# An antibody Fv against Echinococcus carbonyl reductase

The target is carbonyl reductase [NADPH] from Echinococcus.

Target sequence: MLTTDSTAPFGEQARVTIATNYTATVKMCTGLLPLMAKDSRLVNVASTMAAMMLLCSMSKEMAAKFKSHLSLHELDELMASLIAFITLKHAEVGDHEKAGFSNSAYGMSKVGLWRATSILAEKFKSHPRHILINSCCPGYVDTDMTNHKGHKTVLEGADTPVYLATLPKDATEPFGQFVNERHVADVDKECPL

Starting Fv, numbered sequentially along each chain (H: marks heavy-chain residues, L: light-chain residues, and target residues have no prefix): VH: EVQLLESGGGLVQPGGSLRLSCAASGFTVNDVFMSWVRQAPGKGLEWVSTILPHEGRIYDAESVKGRFTISRDNSKNTLYLQMNSLRAEDTAVYYCAKLPVIYYDGGVGVYFDPWGQGTLVTVSS VL: QSALTQPRSVSGSPGQSVTISCTGTRSEYRNLDFISWYQQHPGKAPKVIIYDDSTRPSGVPDRFSGSKSGNTASLTISGLQAEDEADYYCSARYKGQILFGGGTKVTVL

Backbone model:
Amino acid sequence: MLTTDSTAPFGEQARVTIATNYTATVKMCTGLLPLMAKDSRLVNVASTMAAMMLLCSMSKEMAAKFKSHLSLHELDELMASLIAFITLKHAEVGDHEKAGFSNSAYGMSKVGLWRATSILAEKFKSHPRHILINSCCPGYVDTDMTNHKGHKTVLEGADTPVYLATLPKDATEPFGQFVNERHVADVDKECPL
Amino acid sequence: EVQLLESGGGLVQPGGSLRLSCAASGFTVNDVFMSWVRQAPGKGLEWVSTILPHEGRIYDAESVKGRFTISRDNSKNTLYLQMNSLRAEDTAVYYCAKLPVIYYDGGVGVYFDPWGQGTLVTVSS
Amino acid sequence: QSALTQPRSVSGSPGQSVTISCTGTRSEYRNLDFISWYQQHPGKAPKVIIYDDSTRPSGVPDRFSGSKSGNTASLTISGLQAEDEADYYCSARYKGQILFGGGTKVTVL
């Protein structure tokens, strides 16, 4: 969800988007997980844009750091570095190309959510309440975010999140995964083209 | 101002090799999607190959897979197409193009803008 | 055979409208998205005139419009002018491939 003022400088738009989509969500997860009931499910809605950002929008070295073993604190530091990197790239292009950055801040937040989800899952791996923690992509949905160009209805877009939220009580998988179209996806095997 | 300038076209025998170059200015080749697109005389446009920014993942048309290799030299801001095992049907004008990317939640689009002027490759005995 | 089907030619008189269709030829091309259209005058490189289904780049006259419904995209040229006589190509992306239509020659009568 984008809540930024479109007239603000890109760096400010990115900061607000990250605070809304990533920071607030992670804070909610860390606050709620200790209180969640036995056999609960936590599902963060990310996006295949996370894969696109890793493959296309950051340096090879930064992408490797996002995939490495991280604490939440280290992830926050990487998120700040990513904002700075993308803000610099935005400043380097002409006005006609700046429109291509309109969803970059959103994409950055989804990289953060994808990684935060897996970090939280590892932290709670042996927790006695057996909470399944996953992230997903709802697909290309007909919403305000896609300017109603998506070919999935809202109900079709809900399919994968609902599937993850309603996994059988004794299920052990998927756990700590990114799920697309009901299947565990590897971000490195996504096809940006 | 953005410019793309192809070179390296010419006459080559079947089974031969040729390397095309595309010198870019006004932007950094490593930061964007770049493609080769070809057009046989009197025919339509055919996509050949695309290289992604940074990591440099490559996608090839089936008709050229294993024979053509897209690459870039970031120090020279130049895109290349190495063409091996050339065939008569590879005869075409080869265009270099920059591909702006449009990201939507759950969807991705690309288009070709701008294009170079093209360089002619003729494969004939 | 092109993965996207276009008519070979269309024609119109100055001031009239012409519409060029672009349709996926196989079932796996259903719901193609992010259609772009290219104009090519003889001996010249192609130039993008529509991208993202319906968006016009700066400098392209508003008489060019794009639309999409299901598996078919359309380019409409209203107020047809002599300079619009050219070849027109649609393009779409599909799973690691970029597809072009076979092209349409627009003739201004």

All structures and binding effects here are computational predictions, not experimental measurements.

## CDR-H2 and the target's C-terminal tail

The first variant changes T to K at position H:50 and V to I at H:108. The threonine rests against L193, the valine against M52. Predicted affinity falls sharply relative to the starting design. H:I108 reaches both M52 and L193, but H:K50 finds no stable partner, and hydrogen bonds to the E190 and L193 backbones disappear. A long, charged side chain probably fits poorly beside this leucine, though the edits are not tested separately.

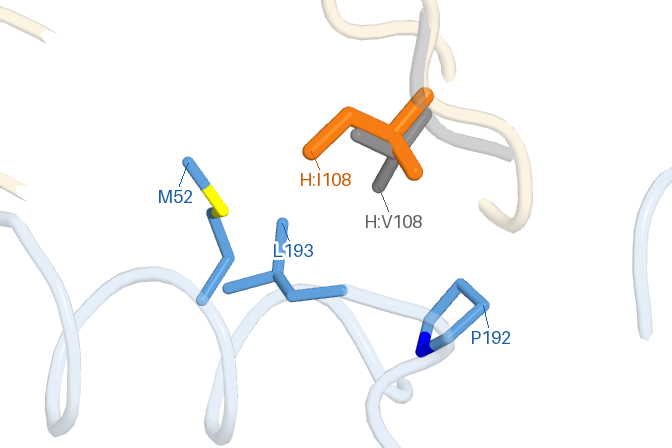
V to I at H:108 beside M52, P192 and L193, with the old side chain gray, the new one orange and target residues blue. Throughout, dashed lines are the polar contacts of just the one model drawn; the text follows the consensus of the predictions, so the two can differ.

Next come P to A at H:53, which lies against C56, and G to L at H:107, which grazes Y140. Neither this variant nor the starting design is predicted to bind better. The alanine only brushes C56. The leucine covers Y140, but H:Y104 and L:F34 let go of that ring, so gains and losses may cancel.

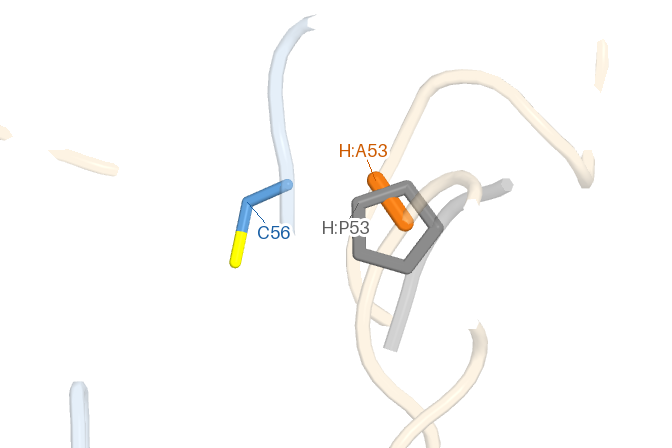
P to A at H:53 beside C56.

In the light chain, R to I at L:93 is paired with G to Y at L:96. Both original residues hydrogen-bond to the L193 backbone, and the arginine also leans on that residue. Predicted binding is greatly diminished, and the complex cannot be modelled reliably. Losing the arginine's bond and adding a bulky ring could plausibly dislodge the tail.

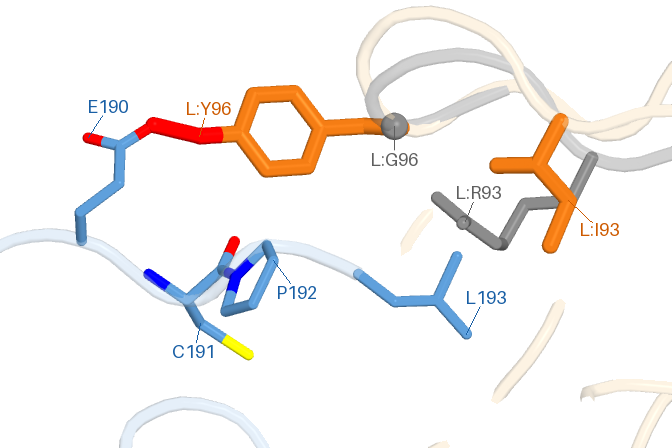
G to Y at L:96 and R to I at L:93, with E190 through L193.

Now take E to D at H:55 and R to K at H:57. Both old side chains contact L55, and the arginine bonds to the D188 and E190 backbones. This variant is predicted to bind about as tightly as the starting design. H:D55 stays on L55, while H:K57 hardly reaches the tail. New light-chain contacts with H151 may compensate.

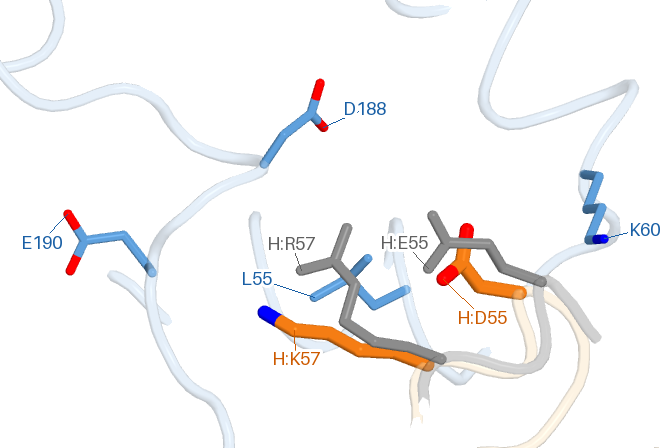
R to K at H:57 and E to D at H:55, with L55, K60, D188 and E190.

Y to P at H:59 and R to P at L:93 replace a tyrosine lying on C191 and L193 and the arginine that holds L193. Computed affinity drops steeply, with no trustworthy model of the complex. Proline lacks the reach of either side chain and constrains the backbone, so the tail's cradle probably suffers.

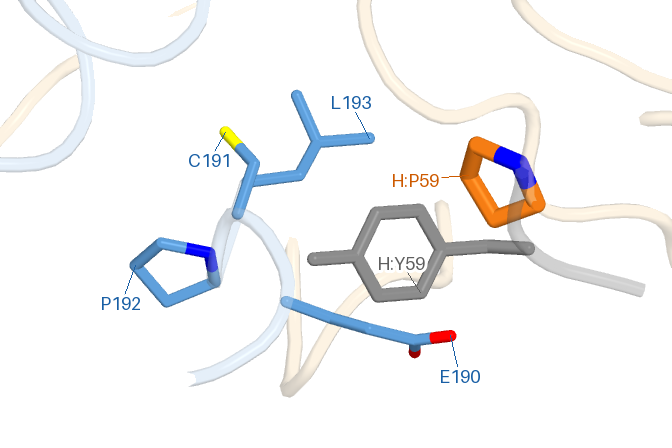
Y to P at H:59, with E190 through L193.

## CDR-H3 and the surfaces around M52, Y140 and H96

Still on the starting design, G to I at H:107 and V to M at H:108 alter the residues that skim Y140 and contact M52. The variant is the better predicted binder and becomes the best design so far. H:I107 sits on Y140, and H:M108 spans M52 and P192. Together they likely bury more nonpolar surface, with the flexible methionine linking a helix to the tail.

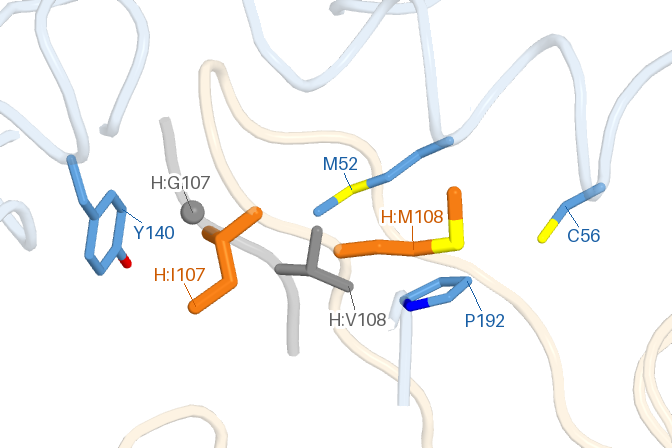
V to M at H:108 and G to I at H:107, with M52, C56, Y140 and P192.

The following variant has I to V at H:102, which has no lasting target contact, and G to E at H:106, whose backbone bonds to T48. Modelled binding is diminished. The glutamate bonds to S47, Y106 and the T48 backbone, but H:D105 loses its bond to S47 and H:Y103 its bond to N103. A second acid beside H:D105 may compete for partners and be costly to bury.

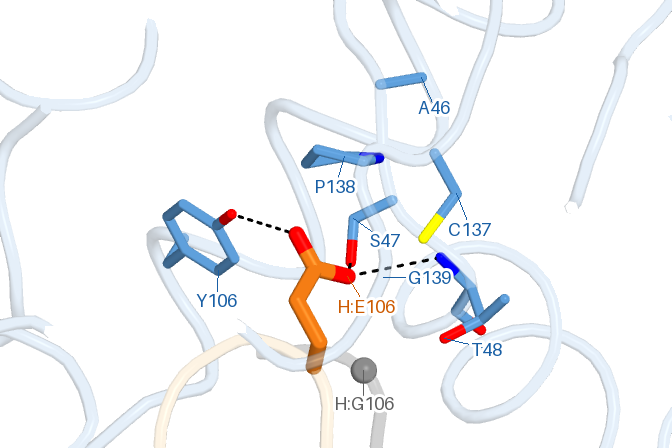
G to E at H:106, with nearby residues including S47, T48, Y106 and G139.

E to S at H:55 comes with P to Y at H:100. The glutamate now scarcely meets L55, and the proline has no regular partner. The result is a tighter predicted binder than the best design so far, and both edits are kept. H:S55 nestles against L55 and bonds to its backbone, while H:Y100 lies on H96 and E97 and bonds to E97. A short hydroxyl seems suited to the exposed backbone, and the tyrosine reaches a patch proline could not. Either could drive the gain.

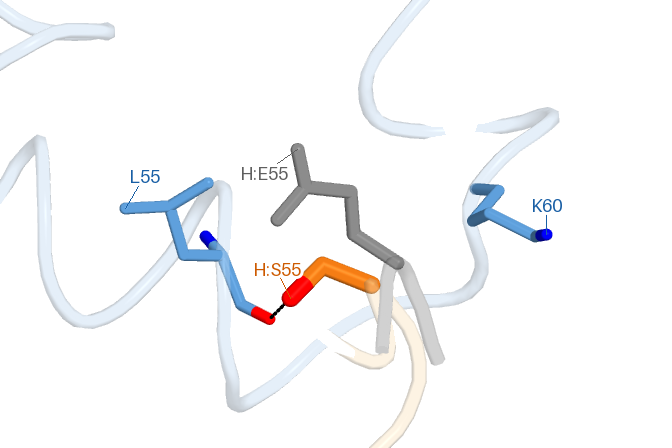
E to S at H:55, with L55 and K60.

## The light-chain rim and neighboring heavy-chain loops

F to Y at L:34 changes a ring touching Y140 and K149, and R to K at L:93 a side chain resting on L193. Predicted affinity is essentially maintained, and the best design so far stands. L:Y34 trades packing on Y140 for a hydrogen bond to it, and L:K93 still contacts L193. Both look like even exchanges.

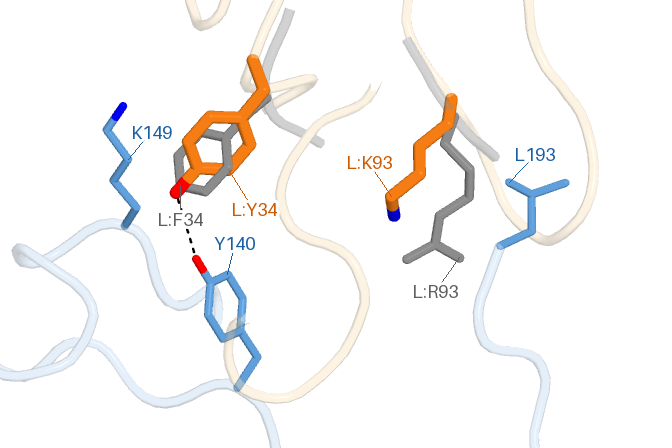
F to Y at L:34 and R to K at L:93, with Y140, K149 and L193.

G to A at H:106 and I to L at L:98 involve residues in only glancing contact with T48 and L193, respectively. The predictions prefer the variant, which becomes the best design so far. L:L98 now settles against L193, and H:A106 lightly touches S47, T48, M49, M52 and N103. The leucine's shape may fit the tail better, and the methyl group may fill a small space or steady the loop.

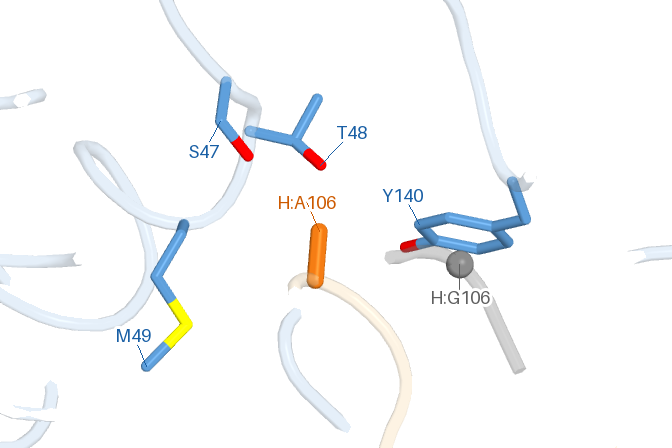
G to A at H:106, with the old binder laid onto the new pose beside S47, T48, M49 and Y140.

Next are P to E at H:53, against C56, and I to L at H:107, against Y140. Predicted binding is much diminished. H:L107 touches Y140, T146 and K149. H:E53 bonds to S57 and forms a salt bridge with K89, but H:D31 loses its own bridge to K89 and H:L52 leaves C56. Leucine at H:107 was tolerated earlier, so suspicion falls on the glutamate, which may take over an existing partner while putting charge beside nonpolar C56.

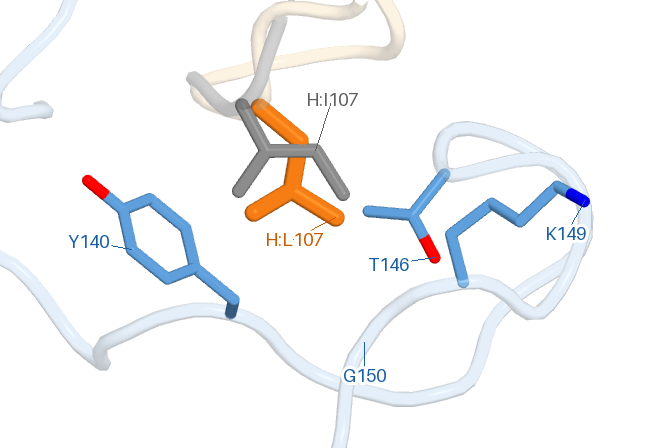
I to L at H:107, with Y140, T146, K149 and G150.

I to T at H:58, which has no consistent target contact, accompanies D to L at L:33, which hydrogen-bonds to H151. This variant is expected to bind more loosely than the best design so far. Leucine cannot make that bond, and the bonds from H:R57 to E190 and H:D105 to Y106 also go. The lost polar contacts may explain the decline, though H:T58 could also unsettle its loop.

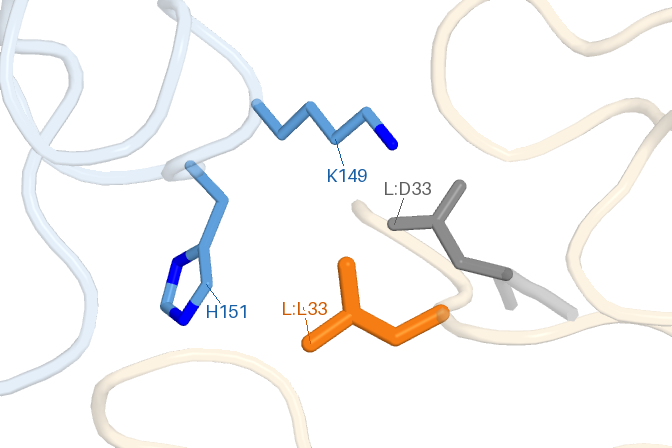
D to L at L:33, with K149 and H151.

## Backbone contacts and loop edges

S to D at H:55 replaces the serine bonded to L55, and A to G at H:106 removes the methyl near T48. Predicted affinity decreases. The aspartate keeps the backbone-to-backbone bond with L55 but lacks the serine's side-chain bond, while the glycine bonds to T48. Both positions lose a feature acquired in an earlier gain, so either may matter.

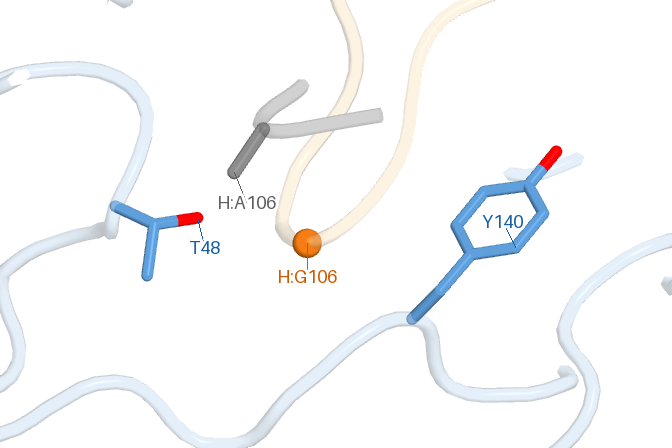
A to G at H:106, with the old binder laid onto the new pose beside T48 and Y140.

R to K at L:93, where the arginine contacts L193 and bonds to its backbone, is now paired with Q to K at L:97, which does not engage the target. The predictions cannot separate this variant from the best design so far. L:K93 keeps the packing without the bond, and L:K97 stays free. A long, basic side chain at L:93 thus seems sufficient.

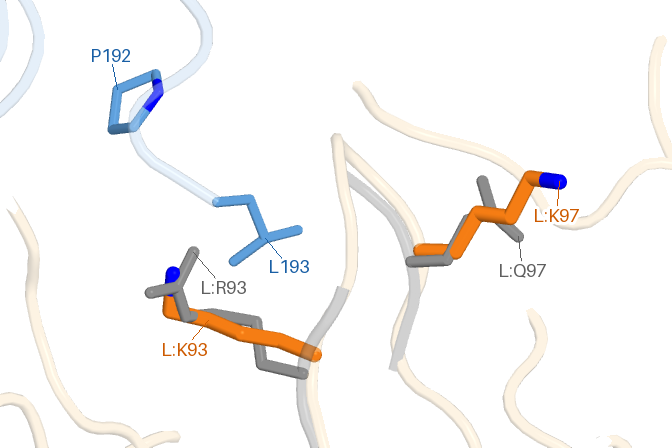
R to K at L:93 and Q to K at L:97, with P192 and L193.

V to I at H:29 and Y to A at L:94 change residues with no persistent target contact. Modelled binding is about preserved, and neither edit is kept. H:I29 remains uninvolved and L:A94 only grazes L193, consistent with both being peripheral.

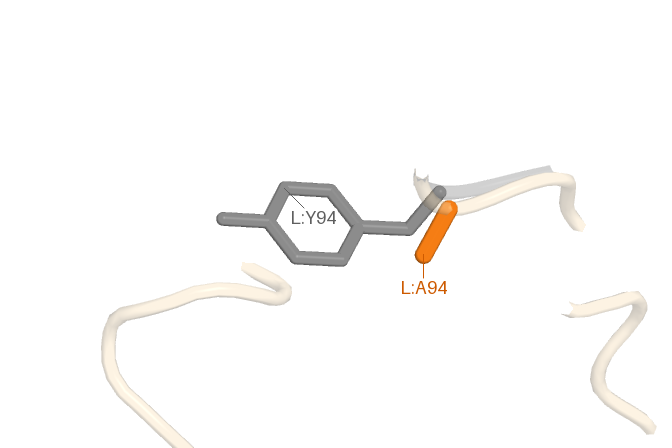
Y to A at L:94, with no target residue close enough to draw.

## The whole interface

The best design overall carries H:S55, H:Y100, H:A106, H:I107, H:M108 and L:L98. It is predicted to bind far better than the start, with a confidently modelled interface.

Final sequence: VH: EVQLLESGGGLVQPGGSLRLSCAASGFTVNDVFMSWVRQAPGKGLEWVSTILPHSGRIYDAESVKGRFTISRDNSKNTLYLQMNSLRAEDTAVYYCAKLYVIYYDAIMGVYFDPWGQGTLVTVSS VL: QSALTQPRSVSGSPGQSVTISCTGTRSEYRNLDFISWYQQHPGKAPKVIIYDDSTRPSGVPDRFSGSKSGNTASLTISGLQAEDEADYYCSARYKGQLLFGGGTKVTVL

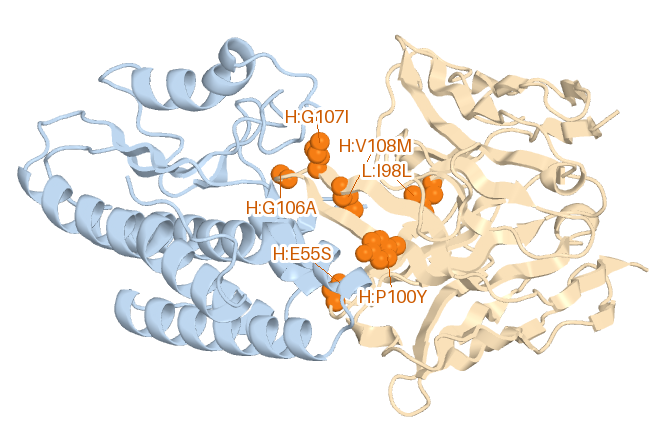
The final complex, with the target pale blue, the binder pale orange and side chains that differ from the start as orange spheres.

Because edits came in pairs, individual preferences are inferences. The predictions favor a largely nonpolar cradle for the C191–L193 tail, built from H:T50, H:Y59, H:M108 and L:L98, with glycine at L:96 and arginine or lysine at L:93. They favor isoleucine at H:107 against Y140, tyrosine at H:100 against H96 and E97, a small residue such as alanine at H:106, and serine at H:55 for the L55 backbone. The polar pairings of H:D31 with K89, H:D105 with Y106 and L:D33 with H151 look worth preserving.

They disfavor new charges at H:50, H:53 and H:106, and prolines or bulky replacements in the tail's cradle. Extra contacts appear to help little when they displace those already holding the target.